Biochemist: The target is a bacterial acetyltransferase of the GNAT family, with this sequence: MALIEAGTPVGILAHAEGRTVGWCSVAPRETYRKLSRQQDDTEAGIWSIVCFYVPKASRGSGLASALLDAAIDHAFANGARTIEAYPVDKASPSYRFMGFRNMFVARGFHEIGMAGSRRHVMRLER

The starting design is a 94-residue minibinder: NENSREGRRFLRLYREAQGELFKLVAEEIATSESEEYIEKLAELNLKFLNEALDIKNDKSLSPLEKIRKVRKAYRKAKRKYEKIVRKHEEELRQ

This is the structural model for those sequences.
Amino acid sequence: MALIEAGTPVGILAHAEGRTVGWCSVAPRETYRKLSRQQDDTEAGIWSIVCFYVPKASRGSGLASALLDAAIDHAFANGARTIEAYPVDKASPSYRFMGFRNMFVARGFHEIGMAGSRRHVMRLER
Amino acid sequence: NENSREGRRFLRLYREAQGELFKLVAEEIATSESEEYIEKLAELNLKFLNEALDIKNDKSLSPLEKIRKVRKAYRKAKRKYEKIVRKHEEELRQ
Repeated sequence: MALIEAGTPVGILAHAEGRTVGWCSVAPRETYRKLSRQQDDTEAGIWSIVCFYVPKASRGSGLASALLDAAIDHAFANGARTIEAYPVDKASPSYRFMGFRNMFVARGFHEIGMAGSRRHVMRLER
Repeated sequence: NENSREGRRFLRLYREAQGELFKLVAEEIATSESEEYIEKLAELNLKFLNEALDIKNDKSLSPLEKIRKVRKAYRKAKRKYEKIVRKHEEELRQ
């Protein structure tokens, strides 16, 4: 079982056997300049979950779900009122590092639109 | 020791270096459709995270030695990041 921890200002790290084996990026939305250039409001308390790295050997192990749960907890513990994510459908040929829509639906995220043709913009409010 | 002034300085640098590279990589991954490019950046980030972790956990190093090694590792990772980005941008223009 990987140990999940907040190991950087902008991410959650998974450790196994003394090594970092995976990660998830989570931080206030304005941290990600390319994402924030497209926002048209200044609503405070929005945090983004933007990408997951899970190595092939760990896929199917529940690691991505554990990282997502830790990222959600981390964001809310640090003042997020809204968490925003940009997952794709499981069949998508691109942006798969953003996570898959069904993972976020399972955690109560709701869709508010699309970013381009493939990424669902999804939110969880507290 | 890790609770000393030098130890606390190392830990601050360690976290800062992780955060800076992580942010750069995450921004590129969030906005790119090129799976090969994304994988190179993700692997670079993972490699740096583990190099930094090895330095942090090396009991043979003083805090000042750890600072020097983490700075060196970060500069190396940042140069590789910049090379990967430049090559990708050149490929998009062609």

How does it sit?

Structural biologist: It binds through its first two helices and the loop between them. On helix 1, Phe22 lies against target strand residues including Trp23, and Ile29 meets target Cys51 and Phe97. The loop reaches target Ser94 and Tyr95, while helix 2 runs past target Tyr53, Thr20 and Arg19. All structures and outcomes here are model predictions, untested by experiment.

Biochemist: Each variant is compared with the parent sequence, the best design so far. Does Ser32His+Asn45Val show enhanced affinity?

Structural biologist: No, predicted affinity is diminished. Loop residue 32 stays at the fringe of target Tyr95. On helix 2, Val45 rests more fully on target Trp23 than asparagine does, but binder Ala30 loses target Met98. Neither mutation can be blamed separately.

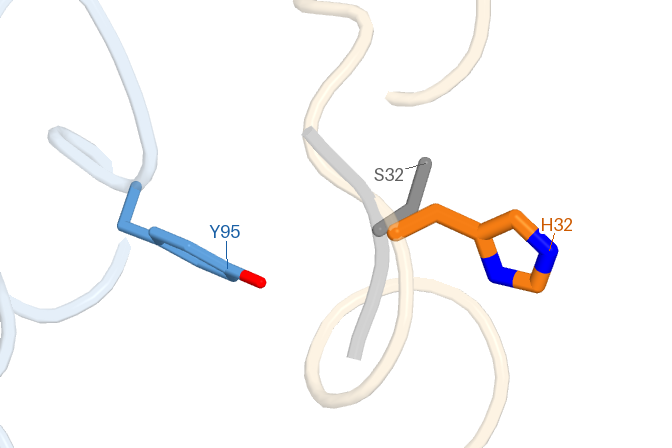
Ser32His near target Tyr95, with the old side chain gray, the new one orange and target residues blue. Each close-up shows one of several predicted models, with close polar atoms joined by dashes; a bond that most other predictions lack is treated as absent in the text.

Biochemist: Can Phe22Tyr out-bind the parent sequence?

Structural biologist: No, it is predicted to fall short. Tyrosine hydrogen-bonds to the backbone of target Ile12 and Cys24, but gives up packing against target Thr8 and Leu13. Those bonds may not repay the cost of taking a hydroxyl out of water.

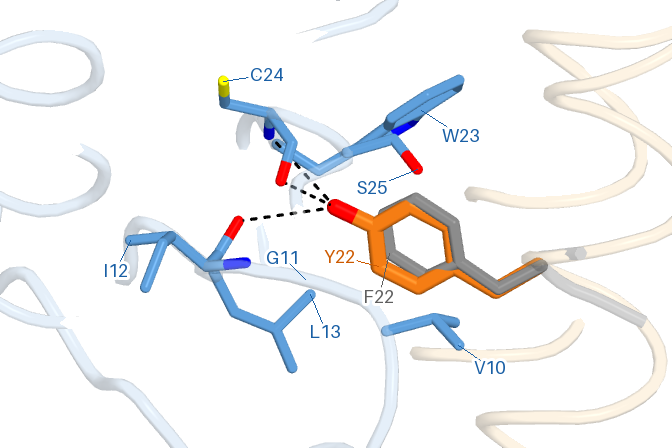
Phe22Tyr among target Val10, Gly11, Ile12, Leu13, Trp23, Cys24 and Ser25.

Biochemist: With Ala26Met+Glu33Met, is binding tightened or loosened?

Structural biologist: Seemingly neither, in the model. Met26 reaches from helix 1 to target Trp23, Ser25, Tyr32 and Cys51, well beyond alanine's light contact. In the loop, Met33 keeps target Tyr95 but loses Ser94 and the salt bridge to Arg118. Other helix 1 contacts also slip, so gains and losses may cancel.

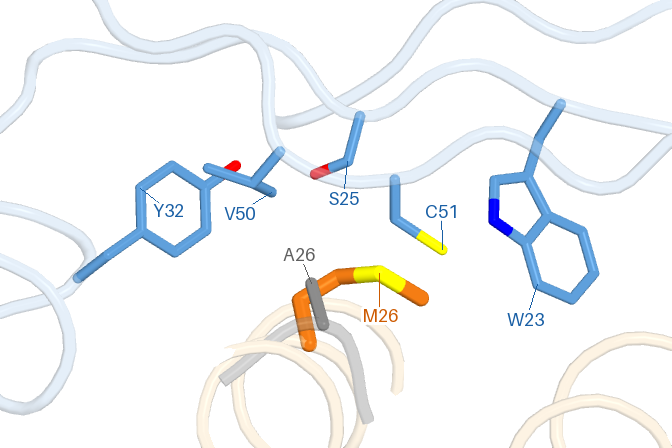
Ala26Met with target Trp23, Ser25, Tyr32, Val50 and Cys51.

Biochemist: Is Ala30Asp expected to keep, gain or lose binding?

Structural biologist: It is predicted to keep it. Alanine, late in helix 1, touches target Met98 and hydrogen-bonds through its backbone to target Arg119. Aspartate instead meets target Leu35 and forms a salt bridge with Arg119. Placing a charge among greasy neighbours may offset that attraction.

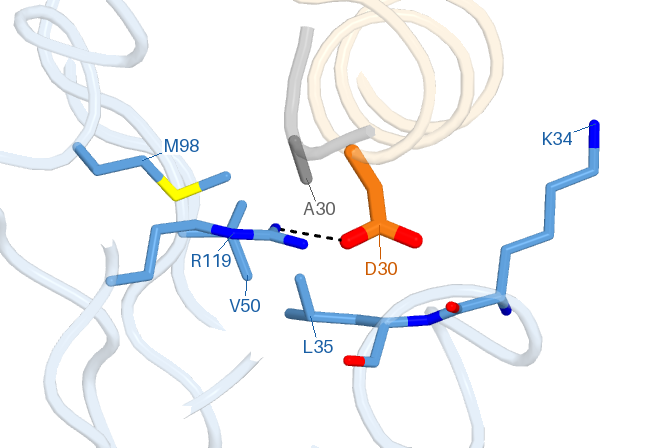
Ala30Asp with target Lys34, Leu35, Val50, Met98 and Arg119.

Biochemist: Is Glu43Asp an improvement on the parent sequence?

Structural biologist: No, predicted binding is on par. This helix 2 glutamate only grazes target Tyr53, and the shorter aspartate makes no lasting contact, so there seems little to lose.

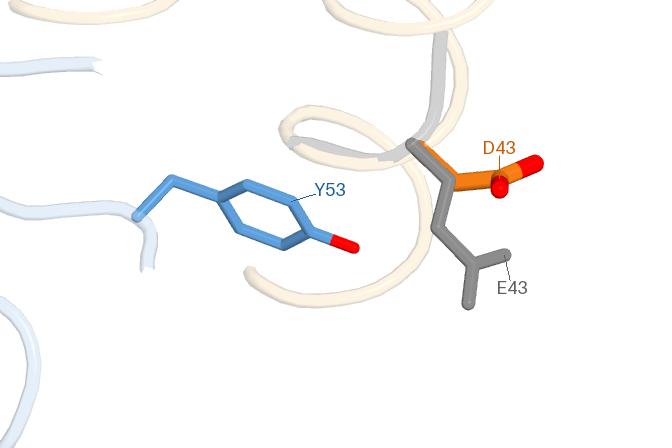
Glu43Asp near target Tyr53.

Biochemist: Does Ser32Ile+Leu46Gln enhance affinity?

Structural biologist: No, computed affinity is comparable. Ile32 remains peripheral. On helix 2, Gln46 keeps target Tyr53 but trades leucine's packing on target Thr20 and Val21 for hydrogen bonds to the Thr20 backbone and Trp23. A polar group seems tolerable here when it finds partners.

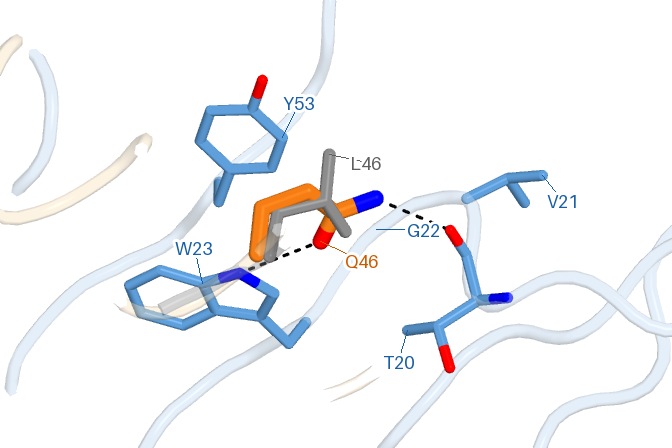
Leu46Gln with target Thr20, Val21, Gly22, Trp23 and Tyr53.

Biochemist: Can Gln18Met out-bind the parent sequence?

Structural biologist: No, it ties in the prediction. Either side chain reaches from helix 1 to target Thr8, so the greasier methionine finds no new partner, and binder Phe22 loses its own contact with that threonine.

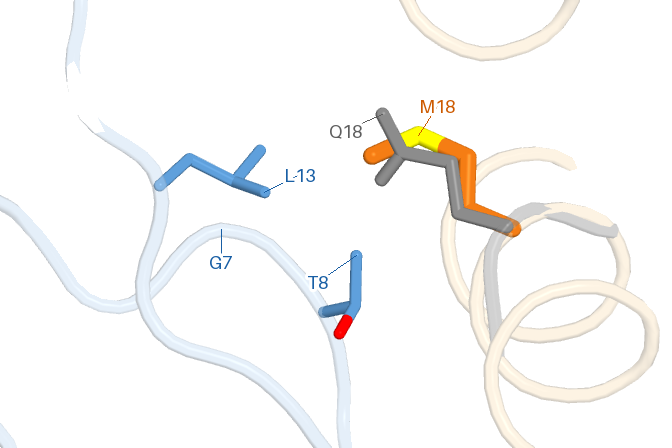
Gln18Met with target Gly7, Thr8 and Leu13.

Biochemist: Does Glu27Tyr+Leu53Thr tighten or loosen binding?

Structural biologist: It loosens it, by the look of the model. On helix 1, Tyr27 keeps target Tyr32 and engages target Lys34, but drops glutamate's hydrogen bond to the backbone of target Arg33. On helix 2, the shorter Thr53 loses leucine's packing against target Arg19. Either loss could matter.

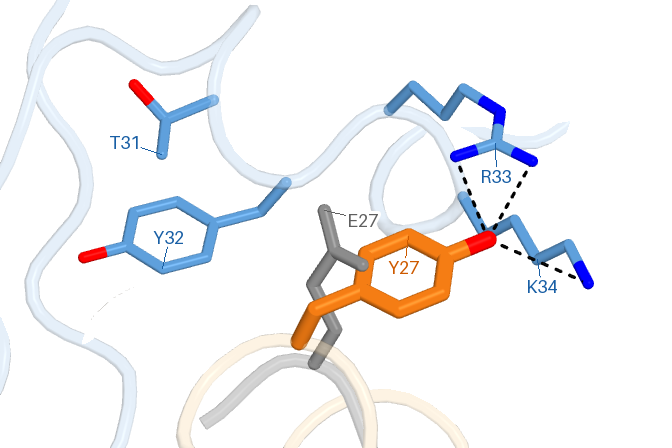
Glu27Tyr with target Thr31, Tyr32, Arg33 and Lys34.

Biochemist: Should Ala30Leu keep, gain or lose binding?

Structural biologist: It is predicted to gain. Leucine preserves alanine's contact with target Met98 and the backbone hydrogen bond to Arg119, and extends to target Tyr32, Leu35 and Val50. It appears to fill a hydrophobic hollow that alanine underfills and charged aspartate suits less well. This variant becomes the parent sequence.

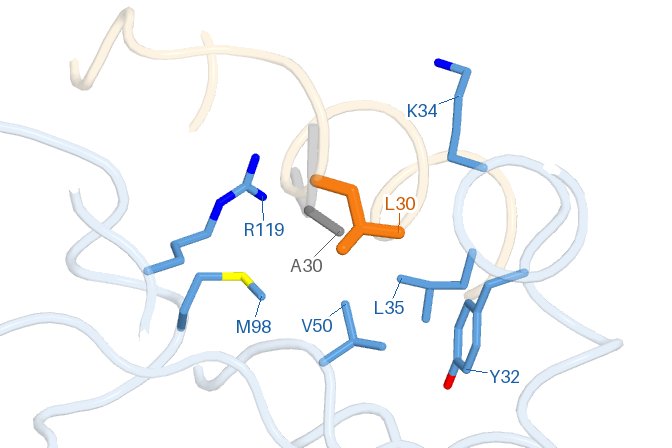
Ala30Leu with target Tyr32, Lys34, Leu35, Val50, Met98 and Arg119.

Biochemist: Is Ile38Asn an improvement over that parent sequence?

Structural biologist: Yes, a predicted improvement. Both side chains rest on target Phe97 from early in helix 2. Binder Ala42 now reaches that ring too, while binder Ala26 and Glu27 lose some contacts. The helix may settle differently, but the contacts don't clearly explain the gain. Asn38 is carried forward alongside Leu30.

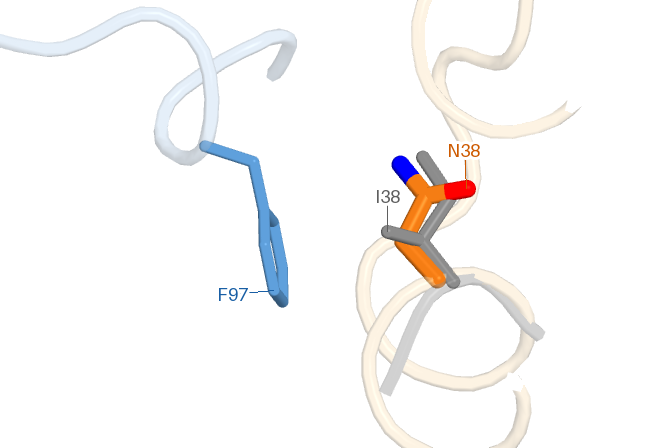
Ile38Asn beside target Phe97.

Biochemist: Does Ala42Val show enhanced affinity?

Structural biologist: No, modelled affinity is diminished. Alanine sits on helix 2 against target Tyr53 and Phe97, its backbone hydrogen-bonded to target Trp23. Valine touches all these rings but loses the bond, and binder Val25 loses Trp23. The branched side chain probably crowds a close fit.

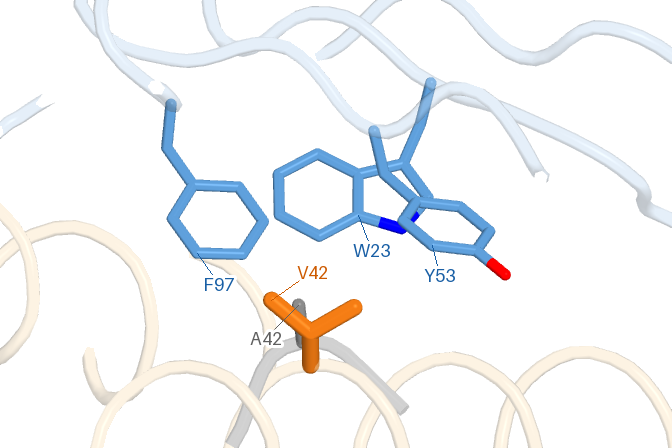
Ala42Val among target Trp23, Tyr53 and Phe97.

Biochemist: Can Glu33Val+Asn50Tyr out-bind the parent sequence?

Structural biologist: No, it falls short in the model. Val33 still touches target Ser94 and Tyr95 but cannot make glutamate's hydrogen bond to Ser94. On helix 2, Tyr50 loses asparagine's packing and hydrogen bond with target Thr20, and binder Asp54 loses its salt bridge to target Arg19. Polar contacts suffer at both sites, so the blame is unresolved.

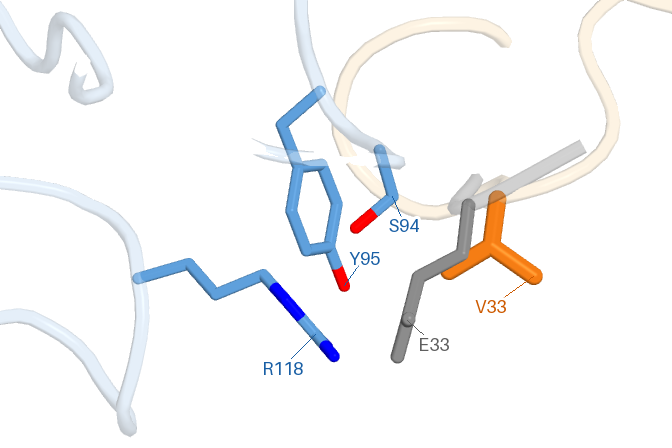
Glu33Val with target Ser94, Tyr95 and Arg118.

Biochemist: With Glu33Gln, is binding tightened or loosened?

Structural biologist: Apparently neither, as computed. Glutamine stays against target Ser94 and Tyr95, and hydrogen-bonds to target Arg118 instead of Ser94. The negative charge seems dispensable at this loop position.

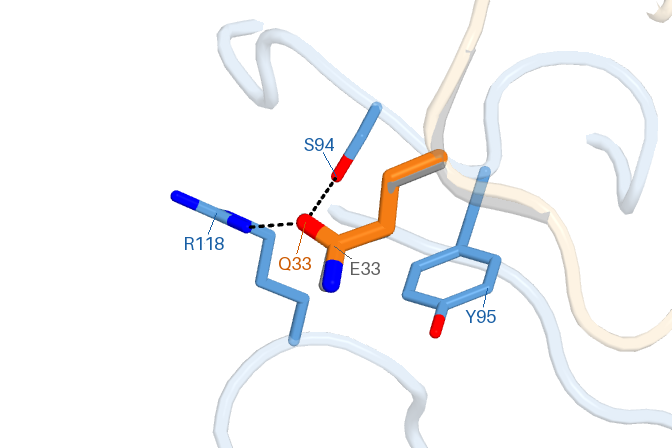
Glu33Gln with target Ser94, Tyr95 and Arg118.

Biochemist: Is Phe22Ile+Ile29Val likely to keep, gain or lose binding?

Structural biologist: It is expected to keep it. Ile22 holds target Gly11, Trp23 and Ser25 but no longer covers Val10, Leu13 or Cys24. Val29 retains target Cys51 and Phe97 and adds Met98. Together, these smaller hydrophobic residues seem adequate, so an aromatic ring at 22 may not be essential.

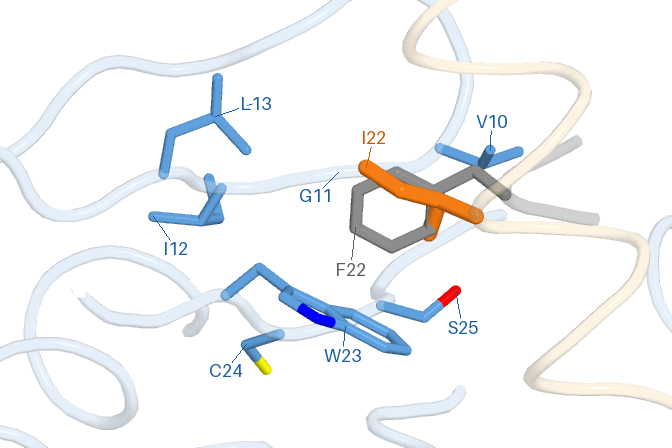
Phe22Ile among target Val10, Gly11, Ile12, Leu13, Trp23, Cys24 and Ser25.

Biochemist: Does Lys23Glu improve on the parent sequence?

Structural biologist: No, it is predicted to be on par. Either residue leans from helix 1 onto target Thr31. Tolerance of the reversed charge suggests that this contact relies mainly on the side chain's carbon stem.

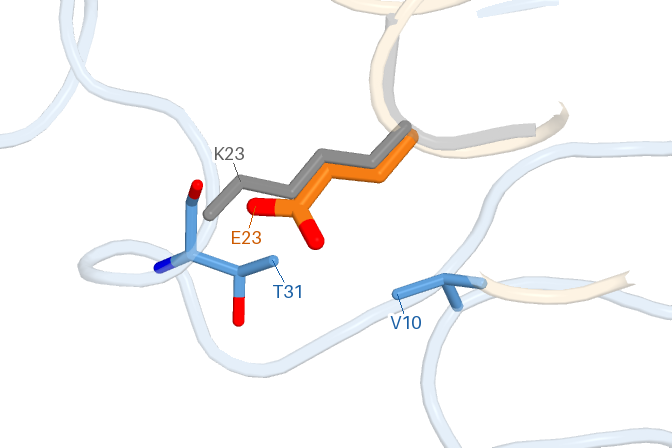
Lys23Glu with target Val10 and Thr31.

Biochemist: Does Asn45Thr enhance affinity?

Structural biologist: No, predicted affinity is diminished. Both residues lie against target Trp23, so the contacts offer no explanation. Threonine, like the valine in the earlier paired variant, branches next to the backbone, which helices tend to disfavor. That is one possible cause.

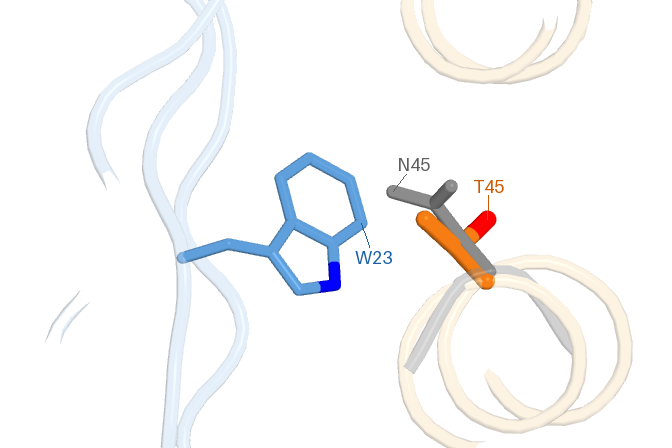
Asn45Thr beside target Trp23.

Biochemist: Can Glu27Ala+Asn50Trp out-bind the parent sequence?

Structural biologist: No, it is predicted to fall far short. Ala27 loses glutamate's packing on target Tyr32 and the hydrogen bonds to target Arg33 and Lys34. Trp50 preserves asparagine's contacts with target Arg19 and Thr20, including the hydrogen bond, though binder Leu46 loses target Val21. The stripped contacts at 27 are a plausible cause, but tryptophan's bulk could contribute.

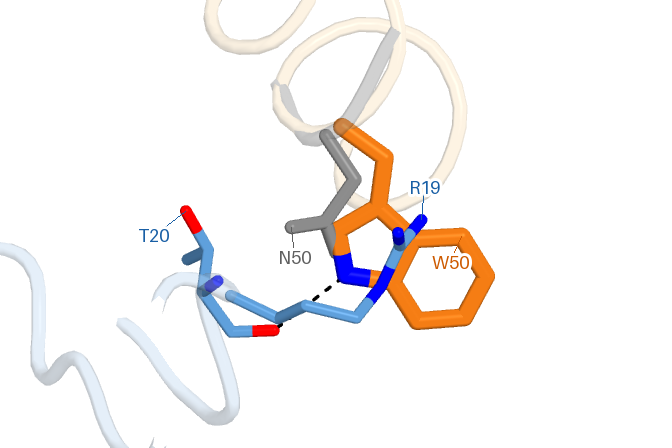
Asn50Trp with target Arg19 and Thr20.

Biochemist: With Tyr14Arg+Leu24Ala, is binding tightened or loosened?

Structural biologist: Tightened, by the look of the prediction. Neither helix 1 position makes lasting contact with the target, before or after, though binder Phe22 regains target Thr8. The effect may be indirect, since arginine and alanine both suit helices, but the contacts don't establish a cause or single out either mutation. Both are carried forward.

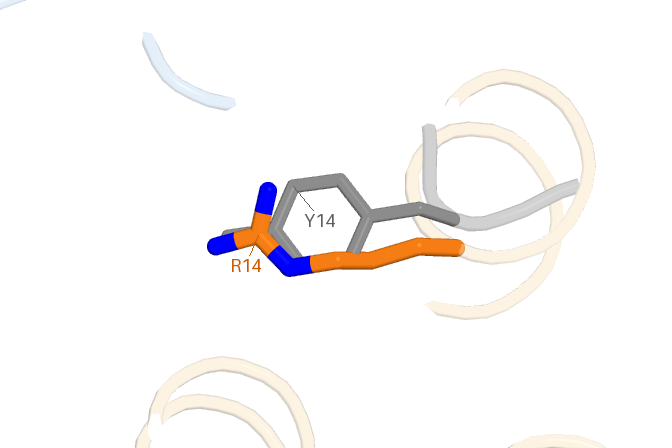
Tyr14Arg, with no target residue close enough to be drawn.

Biochemist: Which design comes out best overall?

Structural biologist: That last variant, carrying Tyr14Arg+Leu24Ala+Ala30Leu+Ile38Asn relative to the start. It is predicted to bind far better than the starting design, with a confidently modelled interface.

Its sequence is: NENSREGRRFLRLRREAQGELFKAVAEEILTSESEEYNEKLAELNLKFLNEALDIKNDKSLSPLEKIRKVRKAYRKAKRKYEKIVRKHEEELRQ

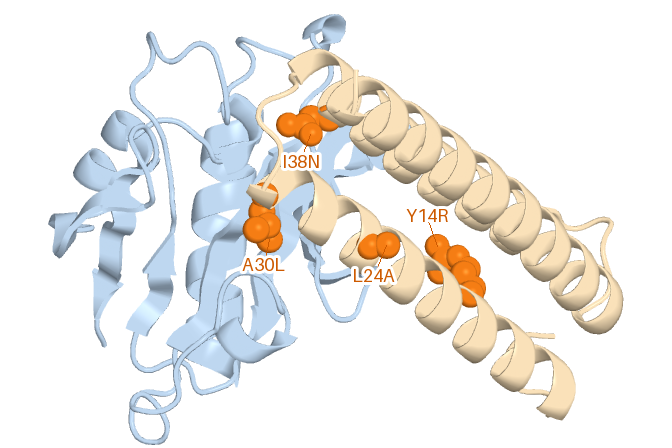
The final complex, with the target pale blue, the binder pale orange and side chains that differ from the start as orange spheres.

Biochemist: What does this target want from a binder?

Structural biologist: The predictions favor a hydrophobic core on helix 1: phenylalanine at 22 against the target's strands, an aliphatic residue at 29 against target Cys51 and Phe97, and leucine at 30 reaching target Leu35, Val50 and Met98. On helix 2 they favor asparagine at 38 beside target Phe97, a small alanine at 42 among the target's aromatic rings, and asparagine at 45 against target Trp23. Binder Leu46, Leu49 and Leu53 continue the packing toward target Thr20 and Arg19.

Around that core, they favor keeping the hydrogen bonds from binder Glu27 and Asn50 to the target backbone, though mutations at those positions come only in pairs. Glutamate or glutamine serves at 33, and binder positions 18, 23 and 43 tolerate the substitutions tried. Away from the interface, Arg14 and Ala24 are favored together.

They disfavor tyrosine at 22, valine at 42 and threonine at 45 and, less certainly, large aromatics at 50. An added hydrogen bond or salt bridge is no guarantee of better predicted binding; the most readily explained gain comes from filling a hydrophobic hollow while preserving the backbone hydrogen bond already there.